User: The target is a Rieske domain-containing protein from candidate division Zixibacteria: MADYKVAKLGEVPPGKTKIVTAGKKELVLCNIEGVYYCIDNVCTHDEGPLGEGVLEGDVIECPRHGAQFKVTTGEVVLMPAVVPIATYPVRLQGDQITVTLEG

The starting design is an 85-residue minibinder: SRREIMRQLREILEMGRGARTKREMREVLRRVREVLRELERMMDDAKAVVEHAMDMAEQAEASRSPEEFLRRLRNIYKVMAQFLQ

The two are predicted to dock like this:
Amino acid sequence: MADYKVAKLGEVPPGKTKIVTAGKKELVLCNIEGVYYCIDNVCTHDEGPLGEGVLEGDVIECPRHGAQFKVTTGEVVLMPAVVPIATYPVRLQGDQITVTLEG
Amino acid sequence: SRREIMRQLREILEMGRGARTKREMREVLRRVREVLRELERMMDDAKAVVEHAMDMAEQAEASRSPEEFLRRLRNIYKVMAQFLQ
């Protein structure tokens, strides 16, 4: 297990996302009403860049074919995706936001 | 964490049982000060997260329904869990 600092508190406003790097992975850090969630940047349907998509509530929409995922659980909300997106634990260490990956 | 701080302090007490000279006693106290500085950093970290949560509480105060209020209150709990756990 490895922890990566990916952002500071306040850097990603509520309702917004940011593509971040943790080791060799590109991830999407999401702020939902002050709570942070982190998912893969790669849509499970077509590998589209989820961080370029729209976050509405706790659902992110892939910009390619409109597959939707809950960022809180990774569940598919709308086809064409059928495989959940991976989620990663987020911790706060002072004003730093860290994400835990399996090392 | 509170448990880890107490564990370290117990280790330092064991060091202190063997300290005979002023130099050895100063070394034990150097370790005490290291632990106390770690605790100070934890308090500073907590302050940053609490300030973030206070902003969330201001948003919760502006809620227009009991349902929205409860959702925002739960979010305060969740962000504090991201810090404390």

Where do they meet?

Reply: The binder's third and fourth helices lie against target strands bearing Val35, Tyr36 and Leu92, and loops bearing Leu9, Glu33, Gly34, Gly94 and Asp95. All structures and outcomes here are predicted, not measured.

User: Each round builds on the best design so far, the parent. What do A19Y and K78R do?

Reply: The pair is predicted to be neutral, so the parent stays. Binder Ala19 sits in a loop with no steady target contact, while Lys78 on helix 4 rests against target Val35. The variant has no reliable pose, leaving its contacts unknown.

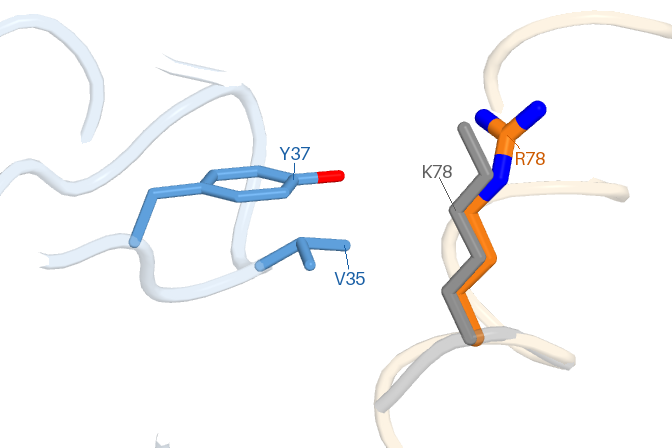
K78R beside target Val35 and Tyr37, with the old side chain gray, the new one orange and target residues blue. Dashes in these pictures mark polar contacts in a single prediction; the text goes by what most predictions agree on, which may be fewer bonds.

User: What about H52N?

Reply: It ranks worse. On binder helix 3, His52 nestles against target Leu9 and Tyr36 and hydrogen-bonds to the Gly34 backbone. Asparagine may be too small to replace the ring, though its placement is uncertain.

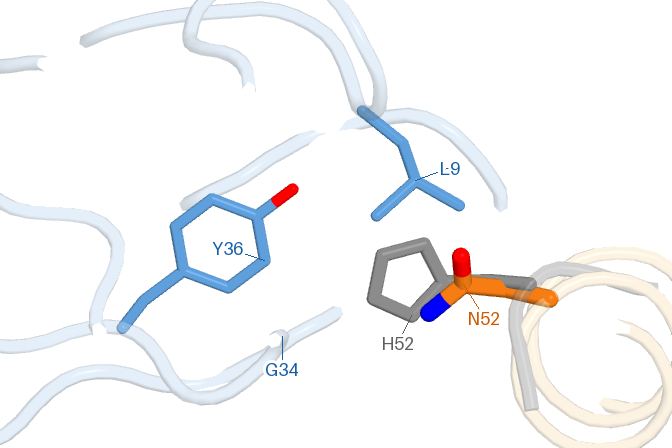
H52N with target Leu9, Gly34 and Tyr36.

User: And R71K with Q82E?

Reply: Predicted affinity falls. On helix 4, binder Arg71 forms a salt bridge with target Glu33, and binder Gln82 hydrogen-bonds to the backbone of target Tyr36 and Leu92. Lysine has a shorter reach and glutamate lacks the amide donor, but without a dependable pose neither can be singled out.

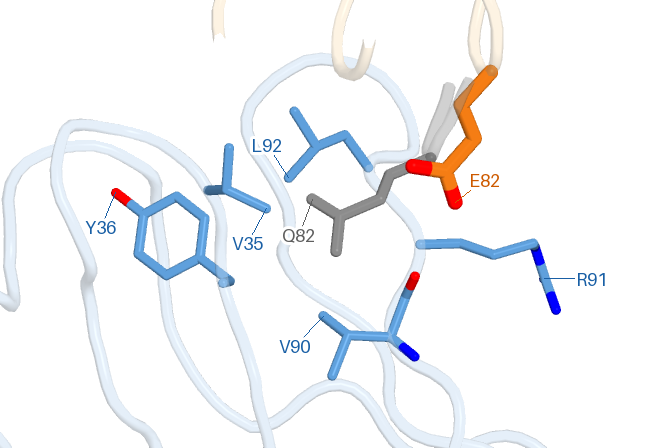
Q82E near target Val35, Tyr36 and Leu92.

User: How do M56N and N75V fare?

Reply: Together they are predicted to be deleterious. Binder Met56 on helix 3 covers target Gly34, while binder Asn75 on helix 4 hydrogen-bonds to target Glu33 and touches Val35. Valine's side chain cannot make that bond and asparagine offers less nonpolar surface; either could matter, and the new pose is unresolved.

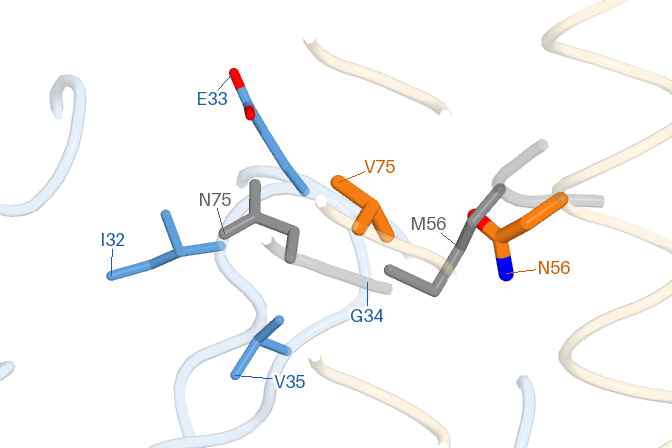
N75V and M56N along target Ile32 to Val35.

User: What does V49L do?

Reply: It is predicted to destabilize the complex. Binder Val49 on helix 3 meets target Leu92. Leucine is also hydrophobic, so its size or shape may be the trouble, although no trustworthy pose confirms this.

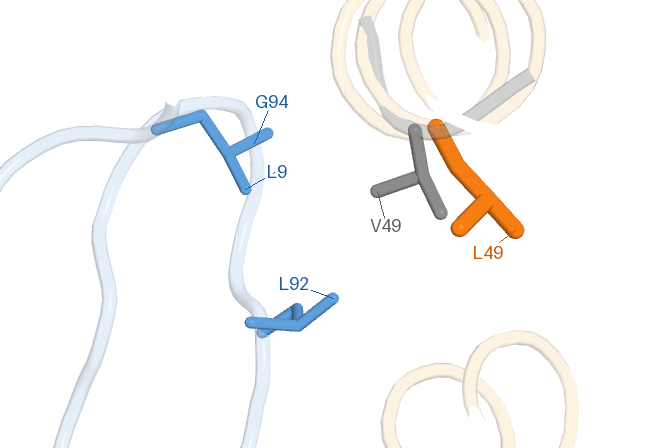
V49L among target Leu9, Leu92 and Gly94.

User: And V49Q with Q82Y?

Reply: This round ranks worse. The swaps put a polar group where valine meets target Leu92, and a bulky ring in place of the glutamine bonded to target Tyr36. The variant cannot be placed reliably, so the cause stays open.

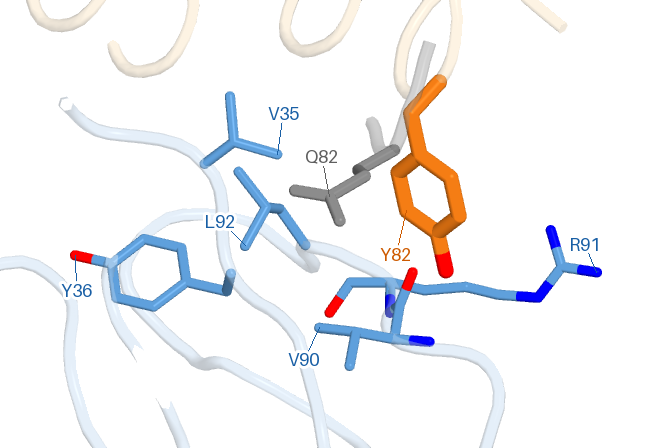
Q82Y laid onto the earlier design's pose, near target Tyr36 and Leu92.

User: What happens with K78F?

Reply: Predicted affinity holds about level, and the parent stays. Phenylalanine leans on target Val35 as lysine does, and binder His52 gains contact with target Gly34. Lysine's hydrocarbon stem may already supply the packing needed here.

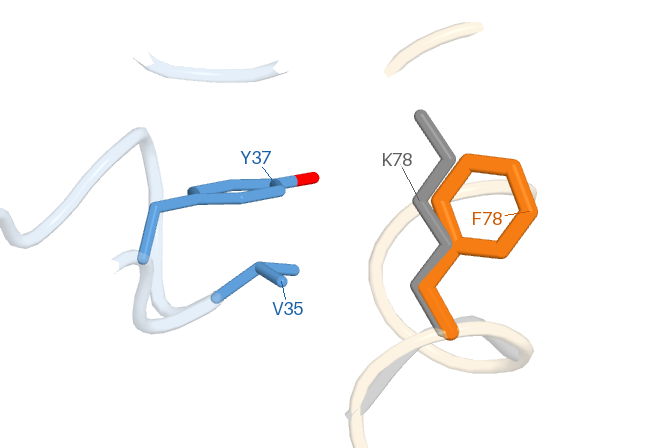
K78F beside target Val35 and Tyr37.

User: And K78H?

Reply: It is also predicted to be neutral and is not kept. Histidine retains the contact with target Val35, and binder His52 again settles against target Gly34. A full positive charge seems dispensable at binder position 78.

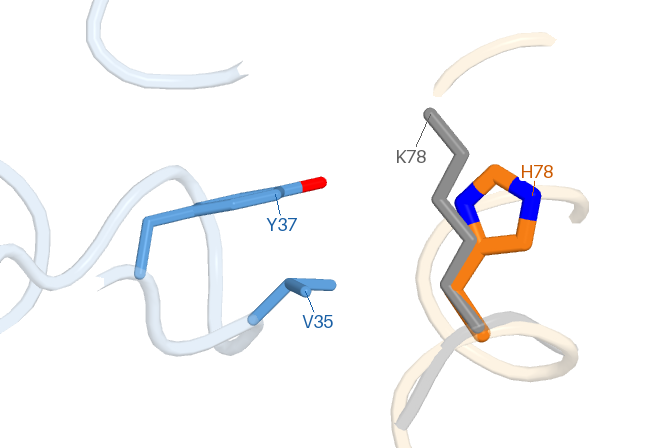
K78H beside target Val35 and Tyr37.

User: What about H52E with Q82R?

Reply: The pair is predicted to be deleterious. Charged side chains replace both the ring lying on target Leu9 and Tyr36 and the glutamine bonded to the target backbone. Burying charge there could be costly, but the new contacts are unknown.

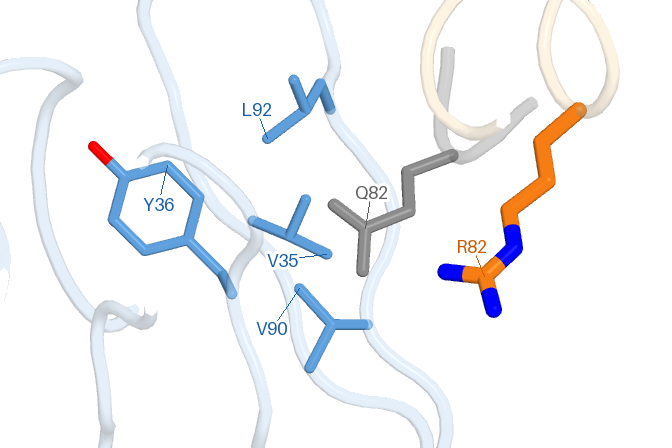
Q82R laid onto the earlier design's pose, near target Tyr36 and Leu92.

User: How does Q82I do?

Reply: Predicted affinity rises sharply, and this becomes the parent. Binder position 82 gives up its hydrogen bonds to target Tyr36 and Leu92 and instead lies against Arg91 and Leu92. Elsewhere, binder His52, Arg72 and Val79 gain packing with target Gly34, Glu33 and Val35 respectively, while binder Asp45 and Val49 lose theirs with target Gly94 and Leu92. The new packing plausibly outweighs the losses.

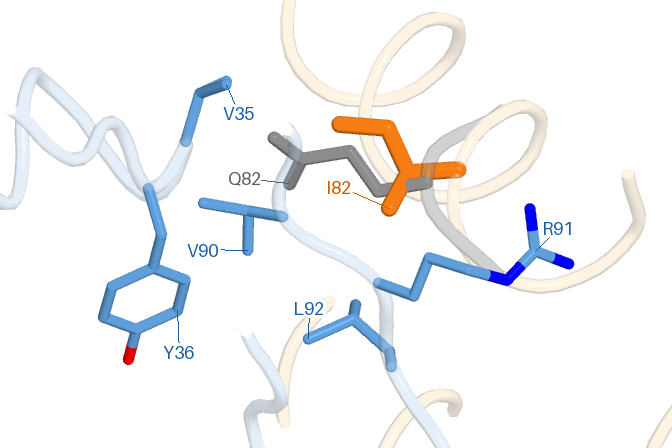
Q82I with target Tyr36, Arg91 and Leu92.

User: On that parent, what do K22E and I82Q do?

Reply: They rank better, and both are carried forward. Binder Gln82 regains its hydrogen bonds and now also presses against target Leu92, while binder Arg72 and Val79 lose their added packing. Binder position 22, on helix 2, has no steady target contact as either residue. Yet K22E is now the only difference from the start, so it accounts for the gain over that design, in a way its contacts do not explain.

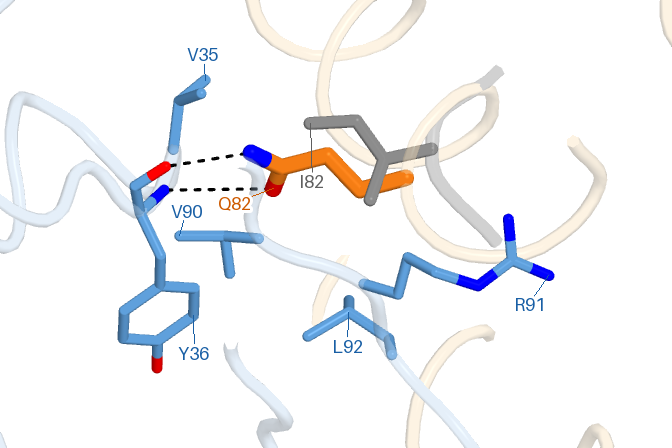
I82Q with target Tyr36, Arg91 and Leu92.

User: What does Q82Y do by itself?

Reply: It ranks about the same, so glutamine stays. Tyrosine preserves the hydrogen bonds and spreads over target Val35, Tyr36, Val90, Arg91 and Leu92, while binder Val79 reaches target Val35 again. There appears to be room for a ring, but broader contact brings no predicted gain.

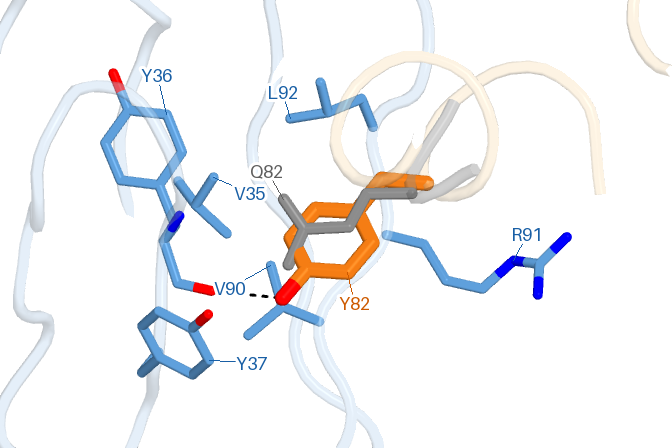
Q82Y against target Val35 to Tyr37 and Val90 to Leu92.

User: And D44K with F83Y?

Reply: The pair is predicted to be neutral and is left behind. Binder loop position 44 makes no lasting target contact either way. On helix 4, Tyr83 meets target Leu92 as phenylalanine does, suggesting that either ring serves. Binder Asp45 gains contact and a hydrogen bond with the target Gly94 backbone, to no evident advantage.

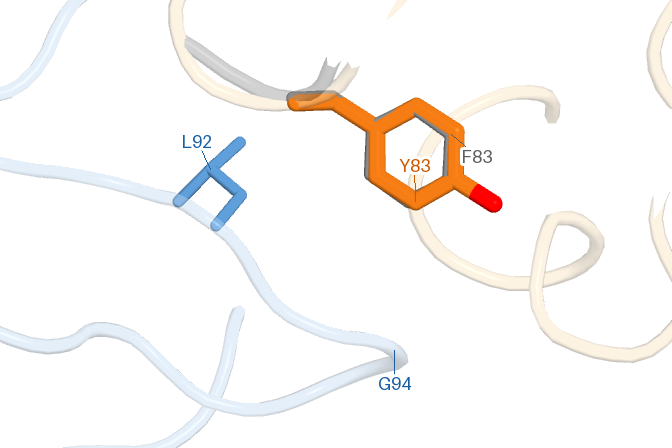
F83Y near target Leu92 and Gly94.

User: How about A48F with Q85E?

Reply: Predicted affinity is essentially unchanged, and the parent stands. On helix 3, Phe48 keeps alanine's contact with target Asp95 and adds Gly94. At the binder's tail, the backbone hydrogen bond from Gln85 to target Arg91 fades to a glancing touch with glutamate. The effects may cancel, or both may be small.

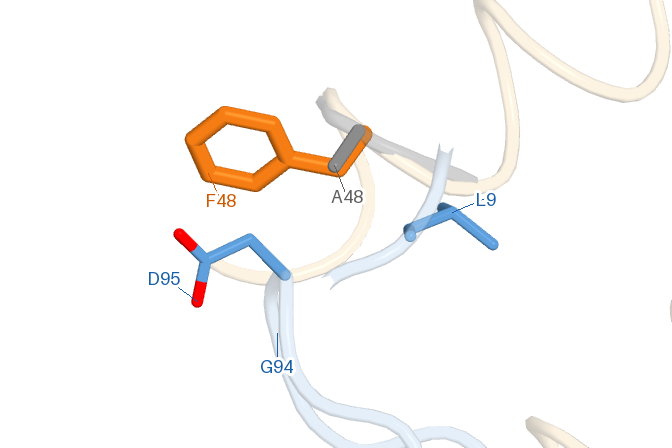
A48F near target Leu9, Gly94 and Asp95.

User: What do D45S and K78L do?

Reply: They rank far worse. Binder loop residue Asp45 only grazes target Gly94, whereas serine contacts Gly94 and Asp95 and hydrogen-bonds to the latter. Binder Leu78 still meets target Val35, and binder Val49 gains target Leu9. However, binder Ala48 leaves target Asp95, and binder Gln82 loses its packing against target Leu92. The binder may have shifted unfavorably, though neither swap is isolated.

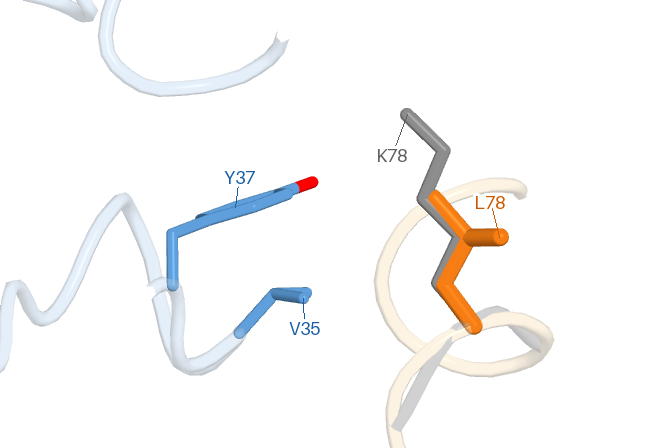
K78L beside target Val35 and Tyr37.

User: And D45P with V49Y?

Reply: They are predicted to destabilize the complex greatly. Proline loses aspartate's faint touch on target Gly94. Where binder Val49 just brushes target Leu9 and Leu92, tyrosine reaches Gly94 and hydrogen-bonds to its backbone. Binder Ala48 again loses target Asp95, so the larger ring or the stiffer loop may displace this end of helix 3.

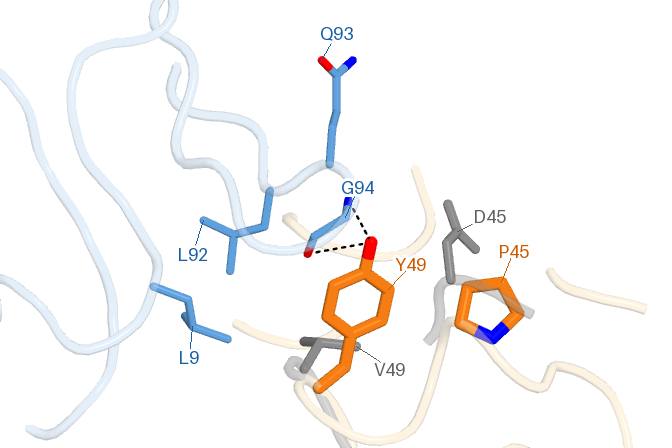
V49Y and D45P near target Leu9 and Leu92 to Gly94.

User: What about R71H with Q82E?

Reply: Predicted affinity falls steeply. Histidine, short and mostly uncharged, is unlikely to keep arginine's salt bridge with target Glu33, and glutamate brings a charge toward the target Tyr36 backbone. These are inferences, since no reliable pose emerges and neither swap is tried alone.

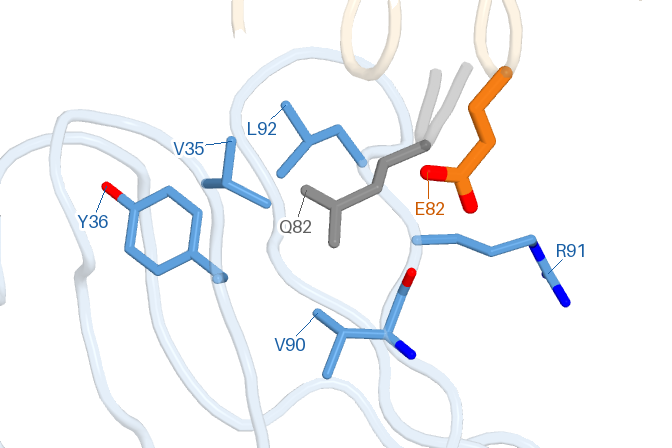
Q82E near target Val35, Tyr36 and Leu92.

User: Which design comes out best?

Reply: The starting design with K22E alone, which ranks far better than the start and has a confidently predicted interface: SRREIMRQLREILEMGRGARTEREMREVLRRVREVLRELERMMDDAKAVVEHAMDMAEQAEASRSPEEFLRRLRNIYKVMAQFLQ

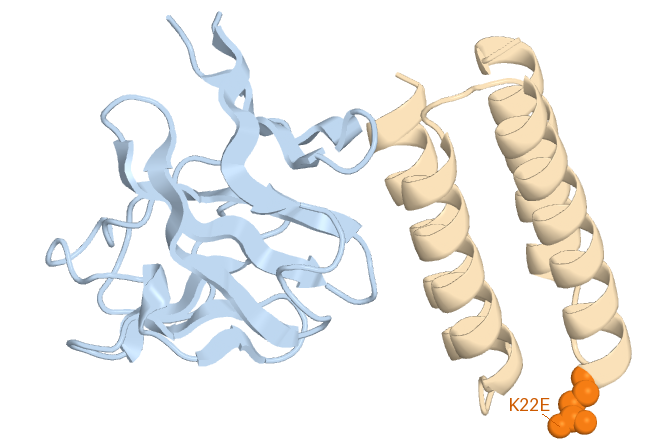
The whole final complex, with the target pale blue, the binder pale orange and the changed side chain, Glu22, as orange spheres.

User: What does this target want from a binder?

Reply: On binder helix 3, the predictions favor the His52 ring against target Leu9, Gly34 and Tyr36, and a compact valine at 49. Binder Ala48 and Met56 flank these, touching target Asp95 and Gly34. On helix 4, the favored design meets target Glu33 with positive Arg71 and Arg72 and polar Asn75, though none of these is swapped alone.

Binder position 82 suits an uncharged side chain that bonds to or lies against the target strands: glutamine, isoleucine or, in the Glu22 design, tyrosine. Position 83 takes phenylalanine or tyrosine against target Leu92, and position 78 accepts lysine, phenylalanine or histidine over target Val35. Glutamate is favored at binder position 22, for reasons unseen.

The predictions disfavor asparagine at 52 and leucine at 49. On the weaker evidence of paired swaps, they also argue against charge at 82, replacing Asp45 or Arg71, and changing Met56 and Asn75 together. Added contacts alone do not reliably raise predicted affinity.